A minibinder against a Rhodospirillaceae ParB/Sulfiredoxin domain

A methionine at the very start of the target chain marks this site, leading into a β-strand whose backbone is open to pairing. The target is a ParB/Sulfiredoxin domain-containing protein from a Rhodospirillaceae bacterium, and the binder has 72 residues. All structures and binding effects here are computed, and none has been tested at the bench.

Target sequence: MSIKILRRPIKELIAECGLFHYPLWLTTDRPMISSDIHWALKTNFYLAPNDTRDPNLYMSAQSHAARVAWLIKFVDLAKVTITITDKKIVDGNHRMAACIYSEMEHINCVHLGSV

Starting binder: MTLTSTDDEFEFKMKAAGASFTVTIEKEAITDKQLRKLYKEFKEIVEDKGYKNKKEVYAAIVLVIVRIMNEF

Folding the sequences together gives this model.
Amino acid sequence: MSIKILRRPIKELIAECGLFHYPLWLTTDRPMISSDIHWALKTNFYLAPNDTRDPNLYMSAQSHAARVAWLIKFVDLAKVTITITDKKIVDGNHRMAACIYSEMEHINCVHLGSV
Amino acid sequence: MTLTSTDDEFEFKMKAAGASFTVTIEKEAITDKQLRKLYKEFKEIVEDKGYKNKKEVYAAIVLVIVRIMNEF
């Protein structure tokens, strides 16, 4: 049984994982777009991981963008990691979105092999 | 458990619950601090006799990796 942790080109991963632009969360009112992230950054509208101060902000494109904006502002994006199984991102969609928005060239990936 | 290093990669080889597990990591994808934490946590998994089967060991390895690789 093997697991590989690699630093991979984001453009390759977008194609491999079938992303149009940003990841699409299963529970959202609409797809997040770049202007949602820009607005969150401009207004300092951040939603830190595990923040429960306003539960009405979850499950919307704006709340996803606030989480992405938090990552852009406070996290070293060169060191974030996503997890991939069967050409699908199973963990790290907000981290991937932050890297795409910030025009990063590479991202760290944990590749879980199929058994 | 063994940890080996080549020019570009670290490799953990582990045996537990009657199976073998390999984790290969590009050196540019991990910090020294993360590597030391992985070593400690993987050693604890391999030494724990409480796992029922290889799928439980694999799940434990994955959870450790996801947690350590996402520390900020």

The binder's third strand pairs with target M1, I3 and I5. Its second helix runs alongside, reaching from target M1 and L112 to T81 and R95. Each step edits the parent, meaning the best design so far.

Step 1. Our model estimates that A29Y sharply diminishes binding. In the parent, this loop alanine nestles against target I5 and L6 while its backbone hydrogen-bonds to target N108. The tyrosine variant cannot be placed reliably on the target, probably because the ring has no room there.

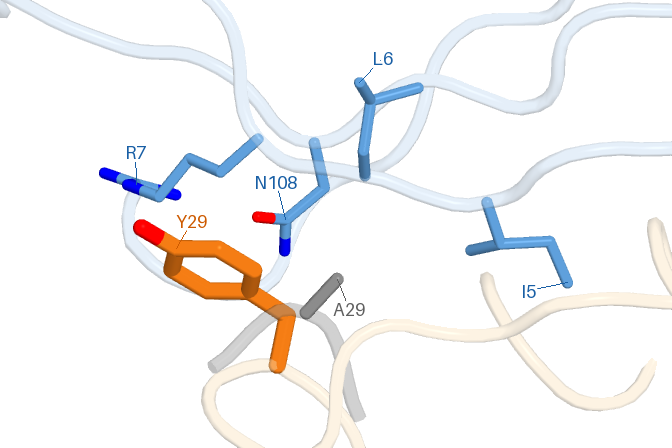
A29Y beside target I5, L6, R7 and N108, with the old side chain gray, the new one orange and target residues blue. Throughout, dashed lines are the polar contacts of just the one model drawn; the description keeps to bonds found in a majority of the models.

Step 2. I61T against the parent: weaker predicted binding. Either side chain at this second-helix position only grazes target I3, but binder S20 loses its backbone hydrogen bond to target M1. A smaller, polar residue may loosen the binder's own packing and unsettle the strand.

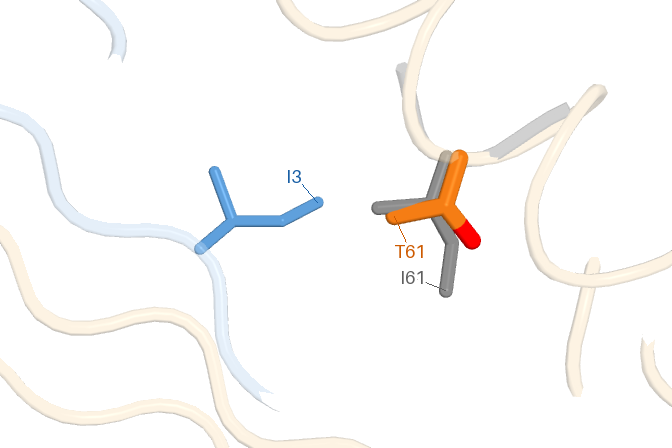
I61T and target I3.

Step 3. Y58M is predicted to be affinity-lowering. The tyrosine, on the second helix, rests against target M1 and I3 and hydrogen-bonds to the backbone of target G113. Methionine keeps the nonpolar contacts but has no hydroxyl, and the missing bond is a likely cost.

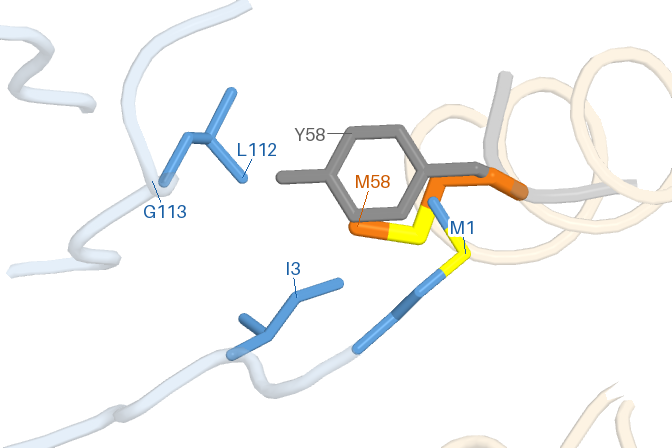
Y58M with target M1, I3, L112 and G113.

Step 4. The E28Y, F72M variant is expected to leave the binder less able to bind. In the loop after the third strand, E28 lies against target R7, whereas tyrosine only brushes it and gives up a complementary charge. At the C-terminus, methionine keeps phenylalanine's contact with target V75, and binder N70 gains a hydrogen bond to the target T81 backbone. The loss cannot be assigned to either edit alone.

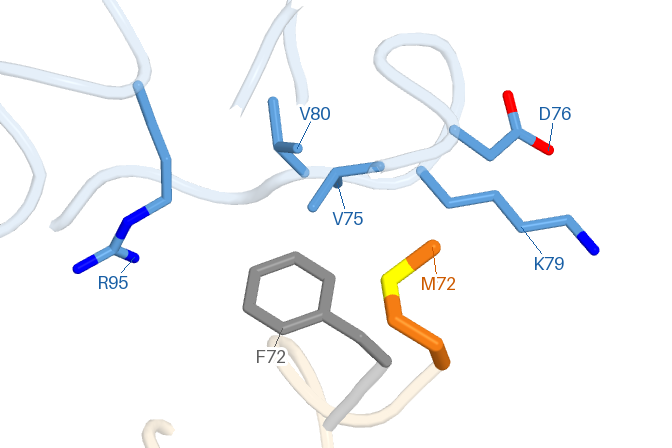
F72M with target V75, D76, K79, V80 and R95.

Step 5. Versus the parent, F72Q is predicted to bind better. Glutamine still reaches target V75 and adds a hydrogen bond to the backbone of target D76, while binder N70 settles against target T81 and bonds to its backbone. This target loop seems to suit a side chain with a nonpolar stem and a polar tip. F72Q is carried forward.

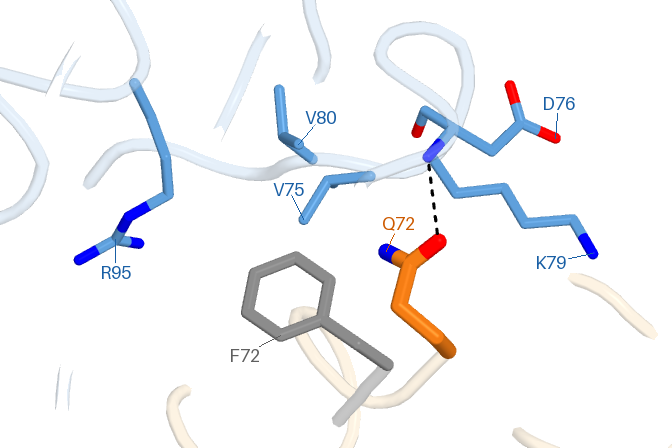
F72Q with target V75, D76, K79, V80 and R95.

Step 6. The model estimates that Q72S diminishes binding. The terminal contacts with target V75 and D76 disappear, and binder N70 no longer rests against target T81. Serine is polar too, but apparently too short to span the gap.

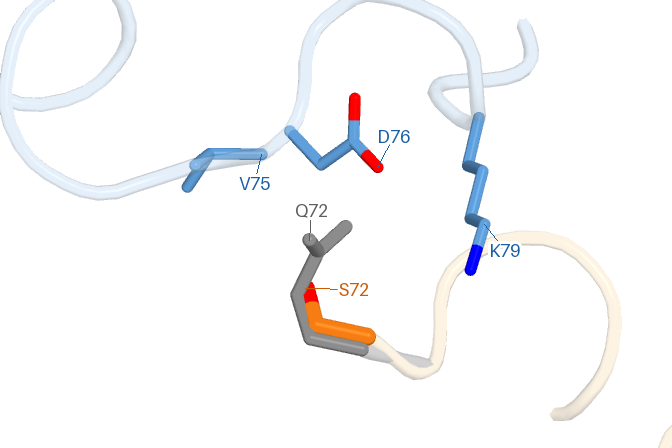
Q72S with target V75, D76 and K79.

Step 7. Y58L against the parent: weaker in the prediction. Leucine holds on to target M1 but loses both target I3 and the hydrogen bond to target G113. As with methionine, hydrophobicity alone does not seem to replace tyrosine's reach and hydroxyl.

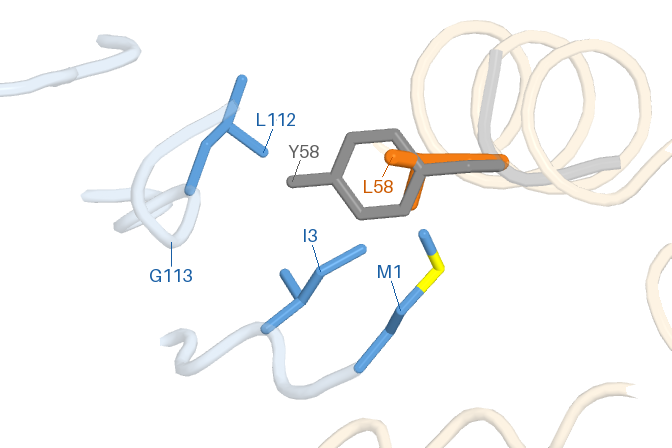
Y58L with target M1, I3, L112 and G113.

Step 8. I61L is computed to be affinity-preserving. The glancing contact with target I3 goes at no evident cost. Taken with the threonine result, this suggests that nonpolar bulk here matters mainly to the binder's own structure. The parent keeps isoleucine.

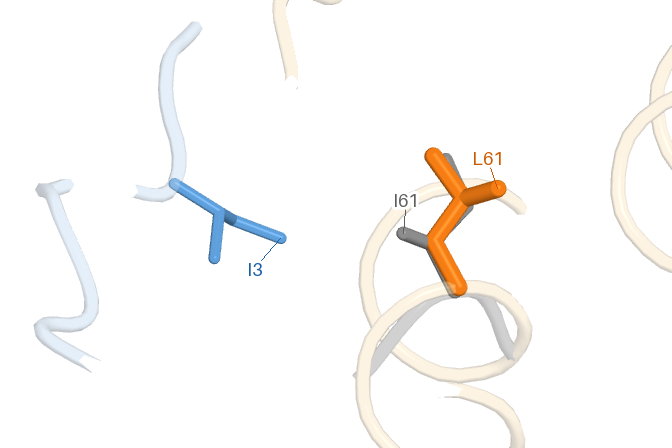
I61L and target I3.

Step 9. The I25V variant is expected to leave the binder about as able to bind. Valine is shorter but still β-branched, which suits the pairing strand, and it maintains the contact with target I5. Binder Q72 also picks up contact with target D76, but the edit is not retained.

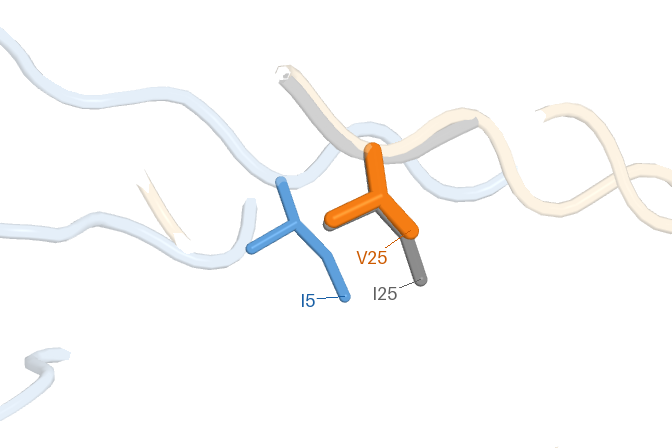
I25V and target I5.

Step 10. Versus the parent, I65F is predicted to bind far worse. This isoleucine on the second helix fits among target I3, I5 and V110, and with phenylalanine the model finds no dependable arrangement of the complex. The patch is hydrophobic, but probably too tight for a rigid ring.

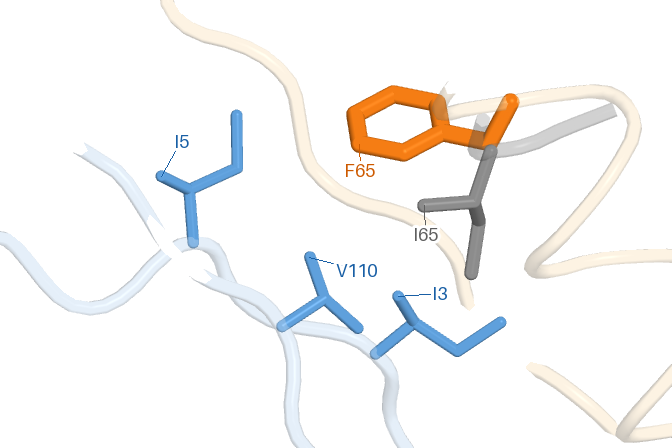
I65F with target I3, I5 and V110.

Step 11. Our model estimates that I25L with Q72D greatly diminishes binding. Leucine still meets target I5. Aspartate loses glutamine's contacts with target V75 and D76, and binder N70 again stops resting against target T81. A short acid near target D76 is a plausible liability, though the leucine may contribute as well.

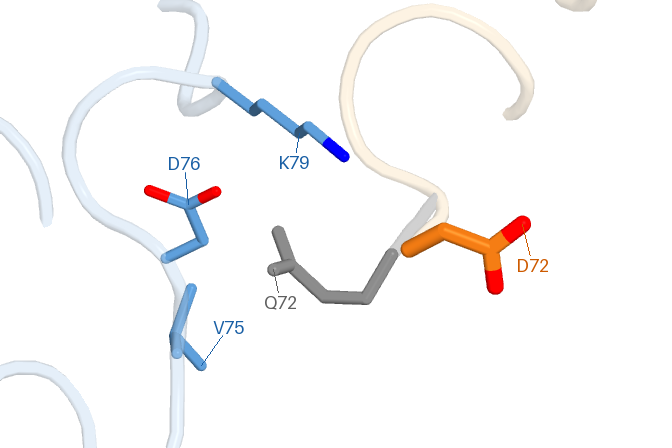
Q72D with target V75, D76 and K79.

Step 12. S20L with Y58S against the parent: weaker modelled binding. Strand position 20 keeps its hydrogen bond to target M1, which uses only backbone atoms. Serine at 58 retains target M1 but gives up I3 and G113, while binder V23 and K54 lose their respective contacts with target I3 and M1. This fits the earlier tyrosine replacements, although the edits are not separated.

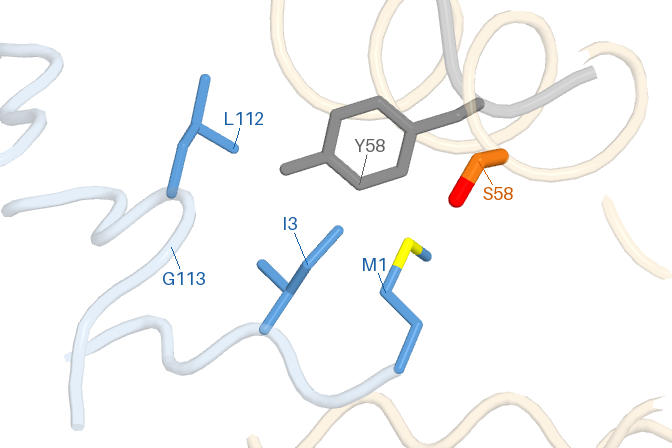
Y58S with target M1, I3, L112 and G113.

Step 13. The I25A, V66L variant is predicted to be affinity-lowering. Alanine still touches target I5, and on the second helix leucine rests against target T83, where valine only skims T83 and D91. However, binder I65 loses target I5, and binder N70 loses its packing and hydrogen bond with target T81. Less bulk on the strand, more on the helix, or both may shift the helix.

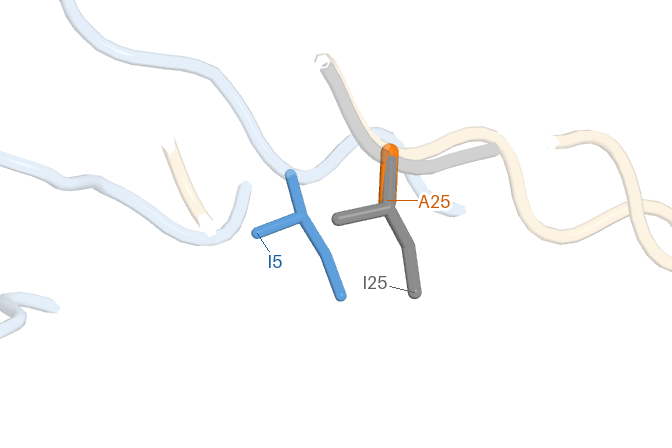
I25A and target I5.

Step 14. The E26S, Y58S variant is expected to leave the binder less able to bind. Serine at strand position 26 preserves the pairing with target I5 and the contact with L6, but loses glutamate's hydrogen bond to the target R7 backbone. Serine at 58 again drops target I3 and G113, and binder K54 again leaves target M1. Both edits remove interactions, so either could be responsible.

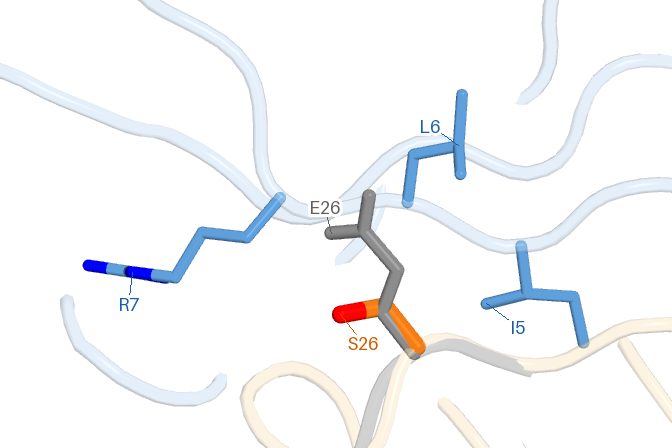
E26S with target I5, L6 and R7.

Step 15. Versus the parent, Q34R with Y39H is predicted to bind better. Both positions lie on the first helix, and neither has a lasting target contact in the parent. Arginine now stretches along target K79 and hydrogen-bonds to its backbone, while histidine stays off the interface. Binder Q72 gains contact with target D76 and a backbone hydrogen bond to K79, though binder E28 leaves target R7. Arginine's reach is the more visible explanation, but histidine could act indirectly. Both edits are carried forward.

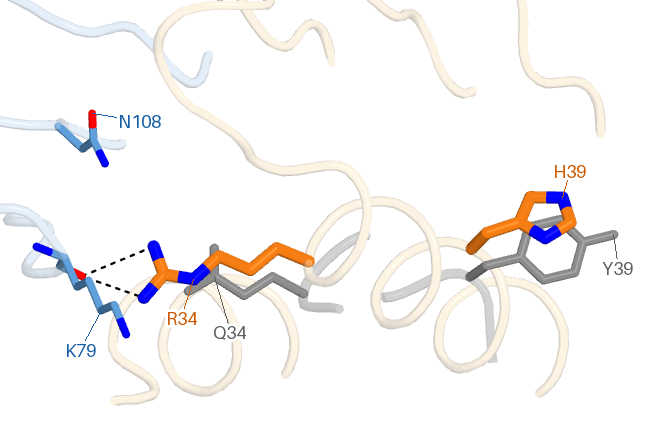
Q34R and Y39H with target K79 and N108.

Step 16. The model estimates that R34F sharply diminishes binding. Phenylalanine cannot donate arginine's hydrogen bond and loses target K79 altogether. Binder M69 and N70 lose their hydrogen bonds to target T81, and binder A29 parts from target I5. New contacts from binder E28 to target R7 and binder N70 to target D91 do not compensate. The long, polar side chain appears to help seat this whole end of the binder.

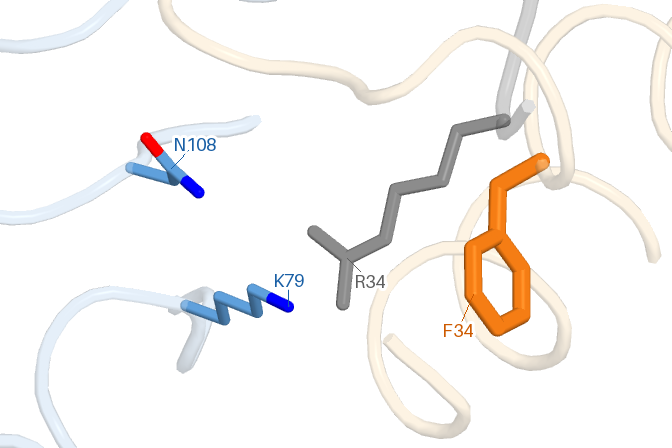
R34F with target K79 and N108.

Step 17. N70V with E71Y against the parent: far weaker predicted binding. At the end of the second helix, valine touches target T81 but cannot reproduce asparagine's hydrogen bonds to T81 and R95. In the following loop, tyrosine trades a faint contact with target K79 for equally faint ones with D91 and R95. Binder Q72 loses target V75 and its bond to D76, and binder R34 no longer lies along target K79, although binder E28 regains target R7. The polar network seems to unravel, with each edit's share unresolved.

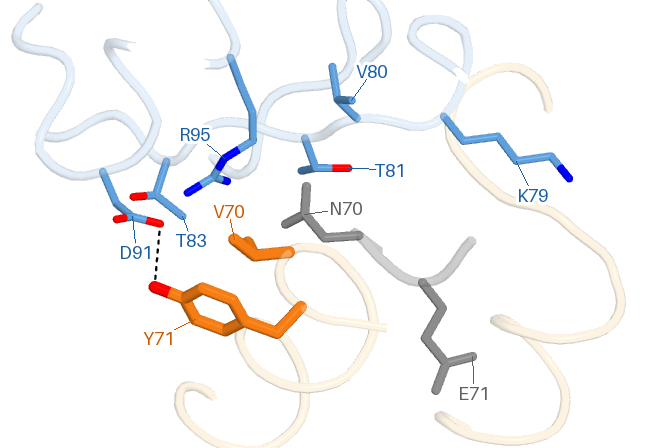
N70V and E71Y with target K79, V80, T81, T83, D91 and R95.

The best design is the one from step 15, carrying Q34R, Y39H and F72Q. It is predicted to bind far better than the start, with a confidently modelled interface.

Final binder: MTLTSTDDEFEFKMKAAGASFTVTIEKEAITDKRLRKLHKEFKEIVEDKGYKNKKEVYAAIVLVIVRIMNEQ

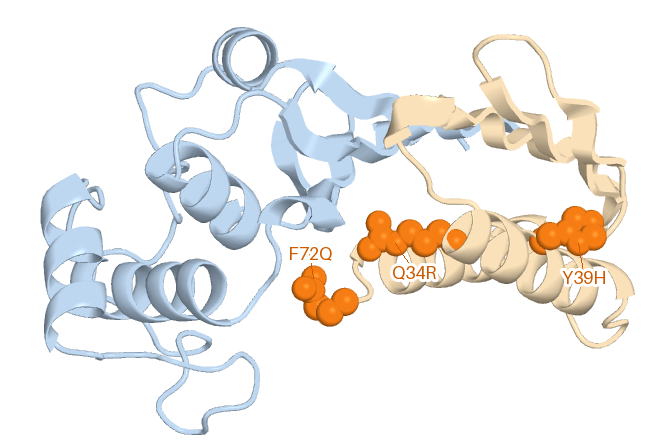
The final complex, with the target pale blue, the binder pale orange and side chains that differ from the start as orange spheres.

The predictions favor a binder that pairs its strand, through positions 20 to 26, with target M1, I3 and I5, then covers the neighboring hydrophobic surface with closely fitting side chains. That means alanine at 29, isoleucine at 65 and isoleucine or valine at 25, supported by isoleucine or leucine at 61. Tyrosine is preferred at 58, where it combines nonpolar contact with a hydrogen bond to target G113.

Around target D76, K79 and T81, the predictions favor polar side chains that can reach the backbone: arginine at 34, glutamine at 72 and, on less direct evidence, asparagine at 70, which also bonds to target R95. They argue against the aromatic replacements tried at 29, 34 and 65, threonine at 61, short residues at 72 and giving up the tyrosine at 58.